Designing a minibinder against ribosome-binding factor A

This site on ribosome-binding factor A from Bacillota poses a problem of mixed chemistry. An isoleucine-rich helix lies beside strands where methionine and leucine mingle with serines, so a binder has to cover greasy side chains without stranding the polar groups among them.

The target sequence is: MSNNKIQRINSELEKQISYVINYGLKDPRTQGGMISVLRVNAATDLKTAKVYLSFLNVEDPKETLKAIRSAAGFIKNELKHRMDIRNIPDLTFVLDDSIEYGMKITDIINKLNITDDKNED

The starting binder, a helical protein of 88 residues, is: SRKKLKKAAKKLLKEIKKESKKNKKFLAQLYMIVKQVKLIAEGEYPNPKKEIKKLEQAIKFAEKNGLIEVANALKEFLKAVKEDVKSQ

Here is the predicted structure of the unmutated complex.
Amino acid sequence: MSNNKIQRINSELEKQISYVINYGLKDPRTQGGMISVLRVNAATDLKTAKVYLSFLNVEDPKETLKAIRSAAGFIKNELKHRMDIRNIPDLTFVLDDSIEYGMKITDIINKLNITDDKNED
Amino acid sequence: SRKKLKKAAKKLLKEIKKESKKNKKFLAQLYMIVKQVKLIAEGEYPNPKKEIKKLEQAIKFAEKNGLIEVANALKEFLKAVKEDVKSQ
């Protein structure tokens, strides 16, 4: 599978998994604070995907992660209905507090500041 | 208006960038907020009430952790978002 195709799949998985986590889960441990999918890394064979999460204002991060992991089968089934790909990968969820996000913050903001020479009117 | 929303977004992103260089503790959470701001500024409102609630959580987080400039900029952005939602 080409790198461009896997990157598009990763981006679409990120969007759709975020939707299901934020709107489709009922477990009380997932209802507090803010939960975000920061990135997805699908294997090139699409059998597995690692889903990197971060939490904000979550009372018990271990219990929230446990609840999301317990919902992995439900999330996969919801993605089958939401995505136009034949095989949805098995999802592995991890918390991610990597310092690499400092570079991602700078990159996004610099691109907006540099490329924002269009008239906003 | 969309113009006020984009202006508030740019101000907020500047404060987040400053904070991310000063404090390495919350980089993932600051990135969460940046992604949310970008989504809203690009007009991606799948559920306005949920997006507003997410911004309220980000404000509480910033206040709780002493990120005052980020919190104040988030409040201005939230105000602009609420006005944009009403003007649909």
């Amino acid at each position: 599978m080409s790198n461009n195709k896997i990157q598009r799949i990763n981006s679409e998985l990120e969007k759709q998994i975020s939707y299901v986590i934020n709107y489709g889960l009922k477990d009380p441990r997932t209802q507090g604070g803010m939960i975000s999918v920061l990135r997805v890394n699908a294997a090139t064979d699409l059998k597995t995907a690692k889903v990197y999460l971060s939490f904000l204002n979550v009372e018990d991060p271990k219990e929230t992660l446990k609840a999301i992991r317990s919902a992995a089968g439900f999330i996969k089934n919801e993605l089958k209905h939401r995505m136009d790909i034949r095989n949805i990968p098995d999802l592995t969820f991890v918390l991610d507090d990597s310092i690499e996000y400092g570079m991602k913050i700078t990159d996004i903001i610099n691109k907006l500041n540099i490329t924002d020479d269009k008239n906003e009117d | 208006s969309r113009k006020k929303l984009k202006k508030a977004a740019k101000k907020l992103l500047k404060e987040i960038k400053k904070e991310s260089k000063k404090n390495k503790k919350f980089l993932a959470q600051l990135y969460m907020i940046v992604k949310q701001v970008k989504l809203i500024a690009e007009g991606e409102y799948p559920n306005p009430k949920k997006e507003i609630k997410k911004l309220e959580q980000a404000i509480k987080f910033a206040e709780k952790n002493g990120l005052i400039e980020v919190a104040n900029a988030l409040k201005e952005f939230l105000k602009a978002v609420k006005e944009d939602v009403k003007s649909q």

All structures and effects on binding here are computed, not measured. Each variant mutates the baseline, meaning the best binder so far, and only an improvement is carried forward.

L27N changes a leucine in binder helix 2 that rests against the target's Ile99 and Gly102. Predicted affinity is higher, and the mutation joins the baseline. Asn27 keeps both contacts and adds a hydrogen bond to the Ile99 backbone, which leucine cannot make and which probably explains the gain.

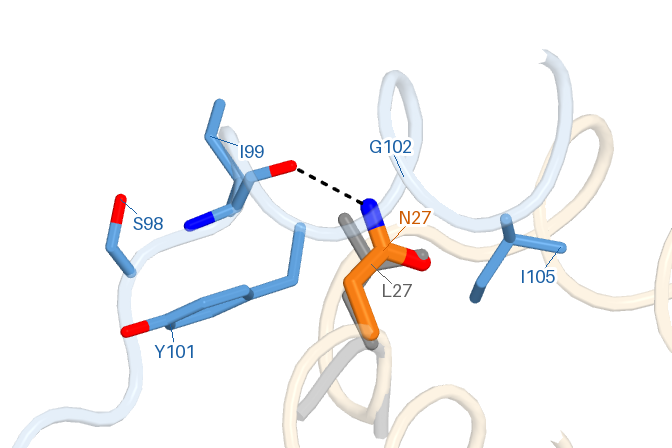
L27N near target Ile99 and Gly102, with the old side chain gray, the new one orange and target residues blue. Each close-up shows one of several predicted models, with close polar atoms joined by dashes; only those that persist from model to model count as bonds in the text.

L13Q+K14R alters helix 1, where Leu13 meets target Ile109 and Ile114, and Lys14 grazes target Thr115. This variant is predicted to bind more weakly. Gln13 retains only Ile109, and Arg14 finds no lasting partner. A polar amide may suit those isoleucines poorly, though either mutation could be responsible.

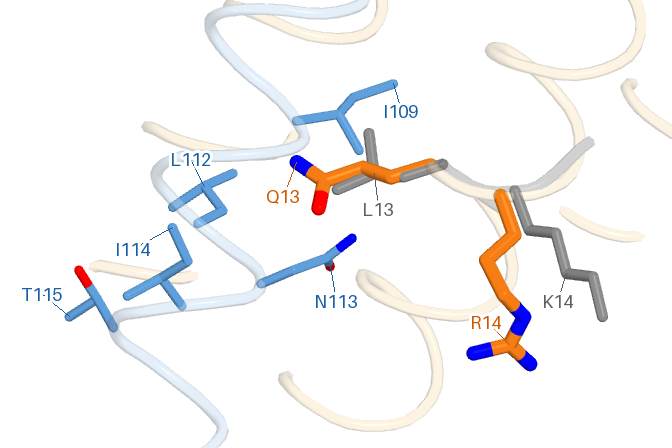
L13Q+K14R near target Ile109, Ile114 and Thr115.

In helix 3, K50H+E51D replaces a lysine that lies against target Tyr23 and hydrogen-bonds to the target's Asn22 backbone, and a glutamate that hydrogen-bonds to Tyr23. Predicted affinity is about the same, so the baseline stands. His50 still meets the tyrosine and Asp51 brushes it, but both hydrogen bonds disappear, suggesting that they contribute little.

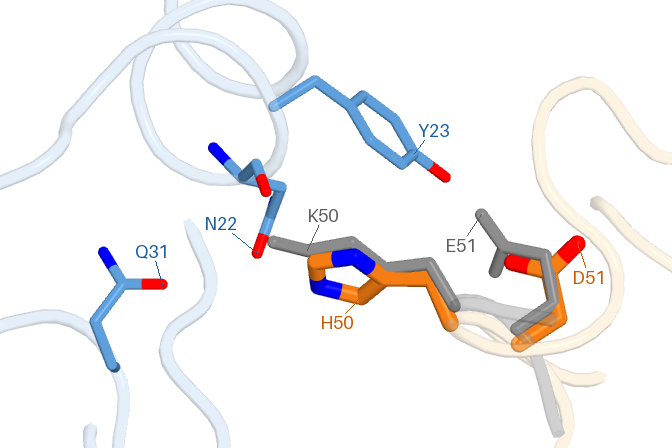
K50H+E51D beside target Asn22 and Tyr23.

K50T+F61R changes the same lysine along with binder Phe61, which covers target Leu56. The modelled interface deteriorates sharply. No reliable bound arrangement emerges, so there are no new contacts to interpret. Placing a charge against a leucine is one plausible cause.

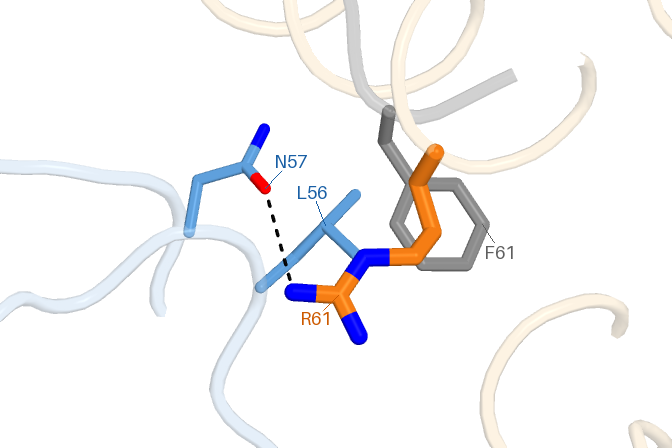
F61R near target Leu56 and Asn57.

M32L swaps a helix 2 methionine nestled among the target's strand residues Met34, Ile35, Ser36, Ser54 and Phe55. Predicted affinity is far lower. Leu32 picks up Leu56 but loses Ile35 and Phe55, while binder Gln29 loses its hydrogen bonds to Ser54 and the Phe55 backbone. Branched leucine probably cannot follow the surface as slender, flexible methionine does.

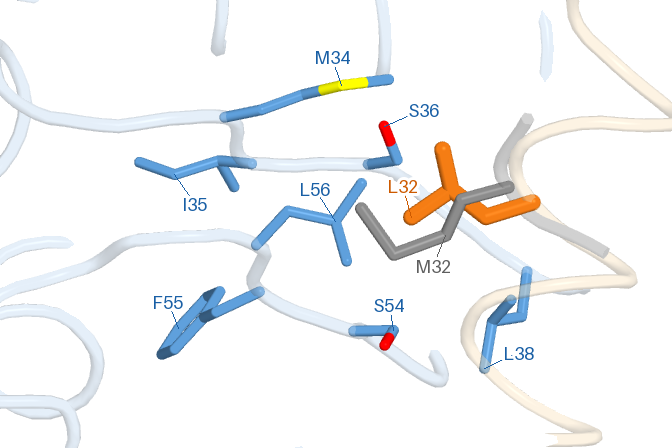
M32L among target Met34, Ile35, Ser36, Ser54, Phe55 and Leu56.

Also in helix 2, L30N+V34M replaces a leucine that skims target Ile105 and a valine seated on target Ile105 and Ile108. The pair is predicted to destabilize the complex severely. Asn30 remains marginal and the new methionine also reaches target Ile109, but binder Gln29 again loses both bonds. Extra bulk at 34 or lost hydrophobic support at 30 may shift the helix.

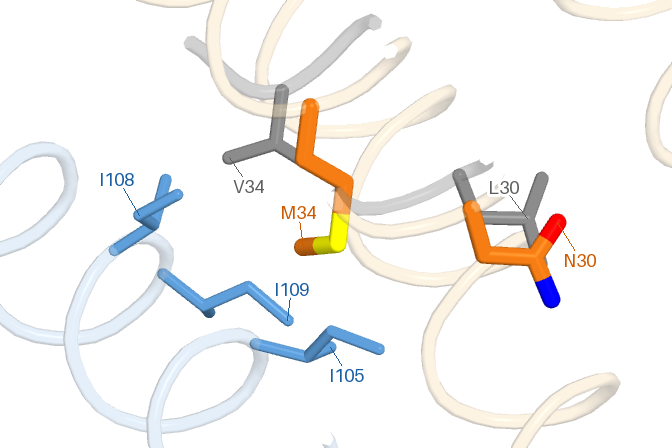
L30N+V34M beside target Ile105, Ile108 and Ile109.

I16R+N47G changes binder Ile16, in glancing contact with target Ile105, and the loop residue Asn47, which leans on target Tyr23. The variant is predicted to bind much more weakly, and it cannot be placed on the target with confidence. Arginine may disturb the packing of helix 1, or glycine may loosen the loop.

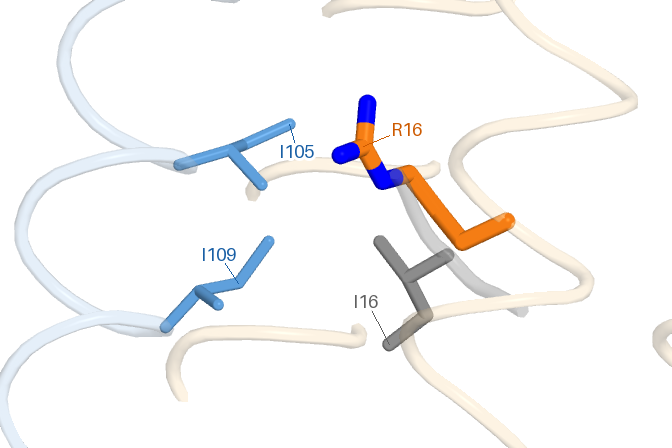
I16R near target Ile105 and Ile109.

K14L+F61S removes the binder lysine that grazes target Thr115 and the ring over target Leu56. The combination is predicted to be very harmful. Leu14 has no stable contact, Ser61 still touches Leu56, and binder Gln29 loses its bonds to target Ser54 and Phe55. Small, polar serine is probably poor cover for leucine, although its effect is not isolated.

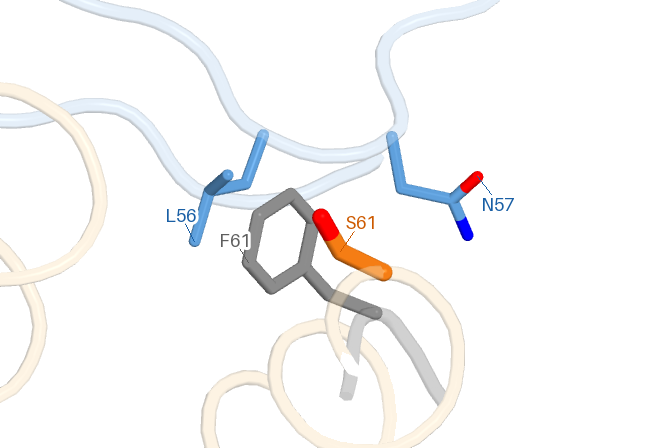
F61S beside target Leu56 and Asn57.

K24P+F61W changes a binder loop lysine lying against target Ile99 and enlarges the ring on target Leu56. The modelled interface improves, and both mutations enter the baseline. Pro24 and Trp61 keep the same partners, and binder Tyr31 gains contact with target Ile108. Binder Gln29 gives up its bond to target Phe55, which therefore seems dispensable. Proline may stiffen the loop, or tryptophan may cover more surface.

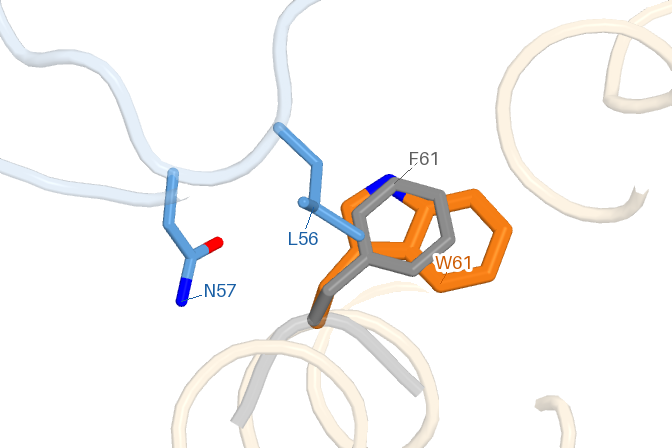
F61W beside target Leu56 and Asn57.

I52L+E83A alters residues in binder helices 3 and 4 that have no persistent contact with the target. The pair is predicted to be harmless but brings no gain and is dropped. Neither new residue engages the target, which likely explains the indifference.

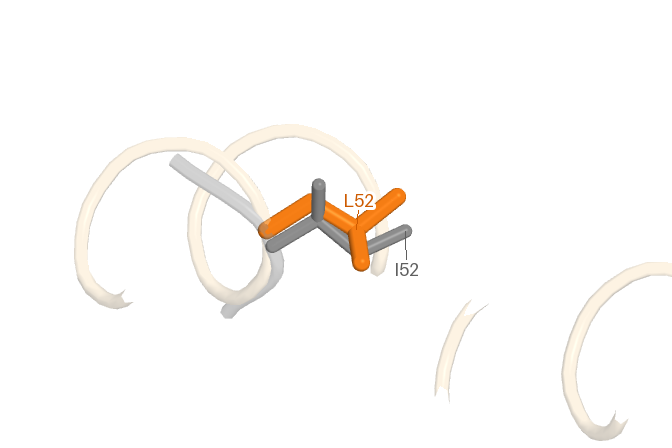
I52L, with no target residue close enough to draw.

N47D+Q57N changes the binder asparagine on target Tyr23 and a helix 3 glutamine that touches target Gly33 and hydrogen-bonds to target Asn57. Predicted affinity holds roughly level, and neither mutation is kept. Asp47 stays on Tyr23, while the binder's new asparagine still bonds to target Asn57 and trades a backbone bond there for one to Gly33. The exchange appears about even.

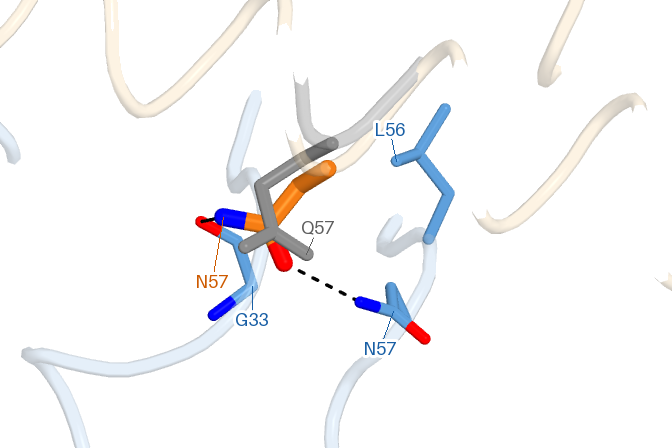
Q57N near target Gly33, Leu56 and Asn57.

W61F turns the binder tryptophan on target Leu56 back into phenylalanine. The modelled interface is about as good, and Trp61 stays in the baseline. Phenylalanine covers the same leucine, so either ring seems sufficient, which points to Pro24 as the likely source of the earlier gain.

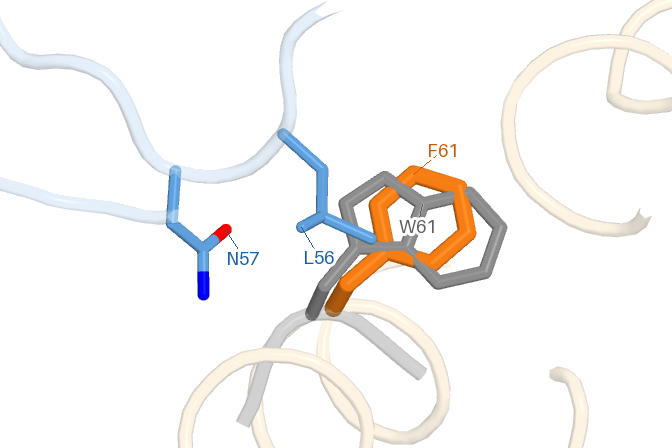
W61F beside target Leu56 and Asn57.

K50H, now alone, replaces the binder lysine that contacts target Tyr23 and the Asn22 backbone. The change is predicted to be harmless, and the baseline is unchanged. His50 keeps the tyrosine contact without the hydrogen bond, again implying that this bond matters little.

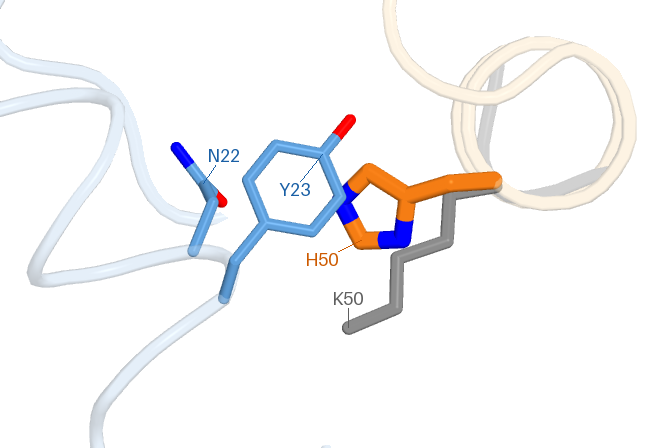
K50H beside target Asn22 and Tyr23.

L13F+Q57R enlarges the binder leucine on target Ile109 and the glutamine at target Gly33 and Asn57. Predicted affinity is much lower. Phe13 adds target Leu112, and Arg57 bonds to the backbone of target Gln31 and Gly33 but keeps only a backbone bond with Asn57. That reduced hold, or crowding by either larger residue, may outweigh the additions.

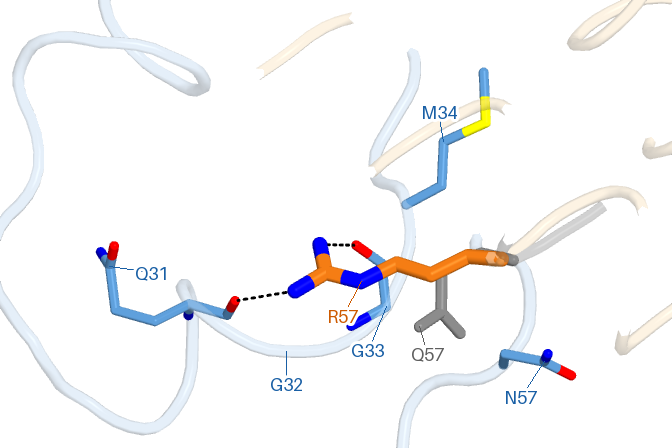
Q57R near target Gln31, Gly33 and Asn57.

I40M+N47D changes a helix 2 isoleucine with no regular target partner and the loop asparagine on target Tyr23. This variant is predicted to bind more tightly and becomes the baseline. Met40 makes no lasting contact and Asp47 stays on Tyr23, so the contacts do not explain the gain. N47D brought no benefit alongside Q57N, hinting at an effect of Met40 within the binder, but neither is tested alone.

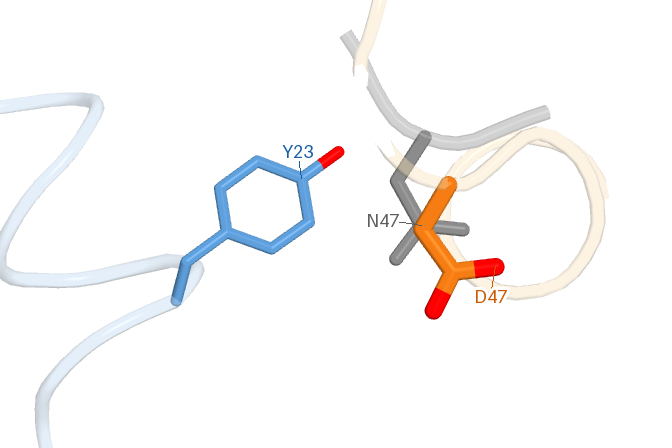
N47D beside target Tyr23.

M32Q+A58Q replaces the binder methionine spanning target residues Met34 to Ser36 and Ser54 to Leu56, and a helix 3 alanine that just reaches Leu56. The modelled interface deteriorates badly. Gln32 retains only Ser36, and Gln58 merely brushes target Met34 and Leu56. Binder Gln29 loses its bonds to target Ser54 and Asp97, and binder Tyr31 leaves target Leu38. Glutamine at 32 is probably too polar, though Gln58 may share the blame.

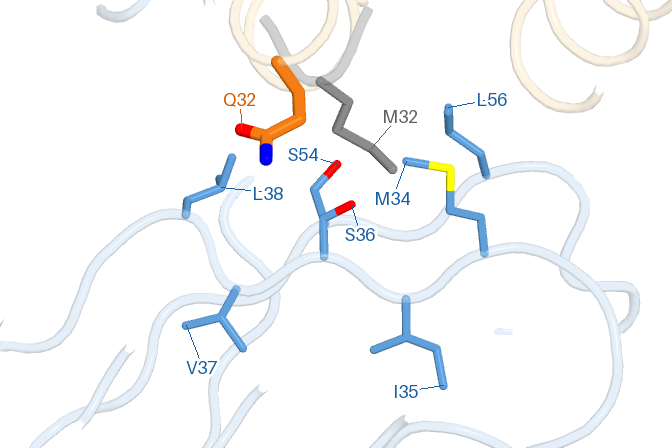
M32Q among target Met34, Ser36, Leu38, Ser54 and Leu56.

The best design carries K24P+L27N+I40M+N47D+F61W. It has a confidently modelled interface and is predicted to bind far more tightly than the starting binder.

Its sequence is: SRKKLKKAAKKLLKEIKKESKKNPKFNAQLYMIVKQVKLMAEGEYPDPKKEIKKLEQAIKWAEKNGLIEVANALKEFLKAVKEDVKSQ

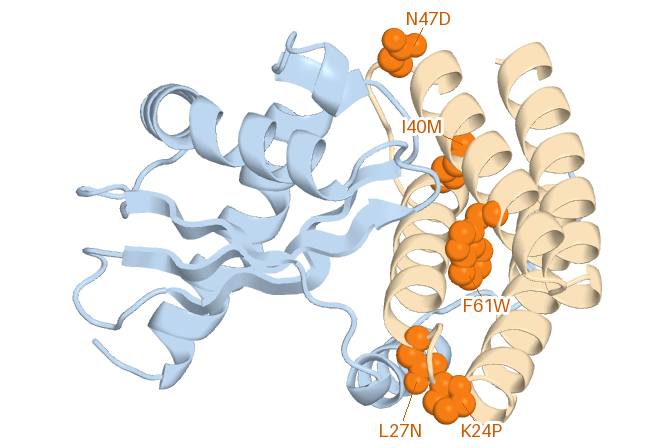
The final complex, with the target pale blue, the binder pale orange and side chains that differ from the start as orange spheres.

The predictions favor a binder anchored by helix 2. They prefer flexible, hydrophobic Met32 across the target's strands, while Tyr31 and Val34 lie against target Ile105 and Ile108. Binder Gln29 is never mutated, but each variant seen to lose its hydrogen bond to target Ser54 has far lower predicted affinity. Around that center, the predictions favor an asparagine at 27 that bonds to the target's Ile99 backbone, probably a proline at 24, an aromatic ring at 61 over target Leu56, and an amide side chain at 57. Met40 and Asp47 are predicted to be helpful as a pair, and binder positions 47, 50 and 51, facing target Tyr23, tolerate some polar exchanges.

The clearest thing to avoid is branched leucine at 32. With less certainty, because the mutations come in pairs, the predictions also disfavor polar residues at 13, 30, 32 or 61, extra bulk at 13, 34 or 57, and arginine at 16 combined with glycine at 47.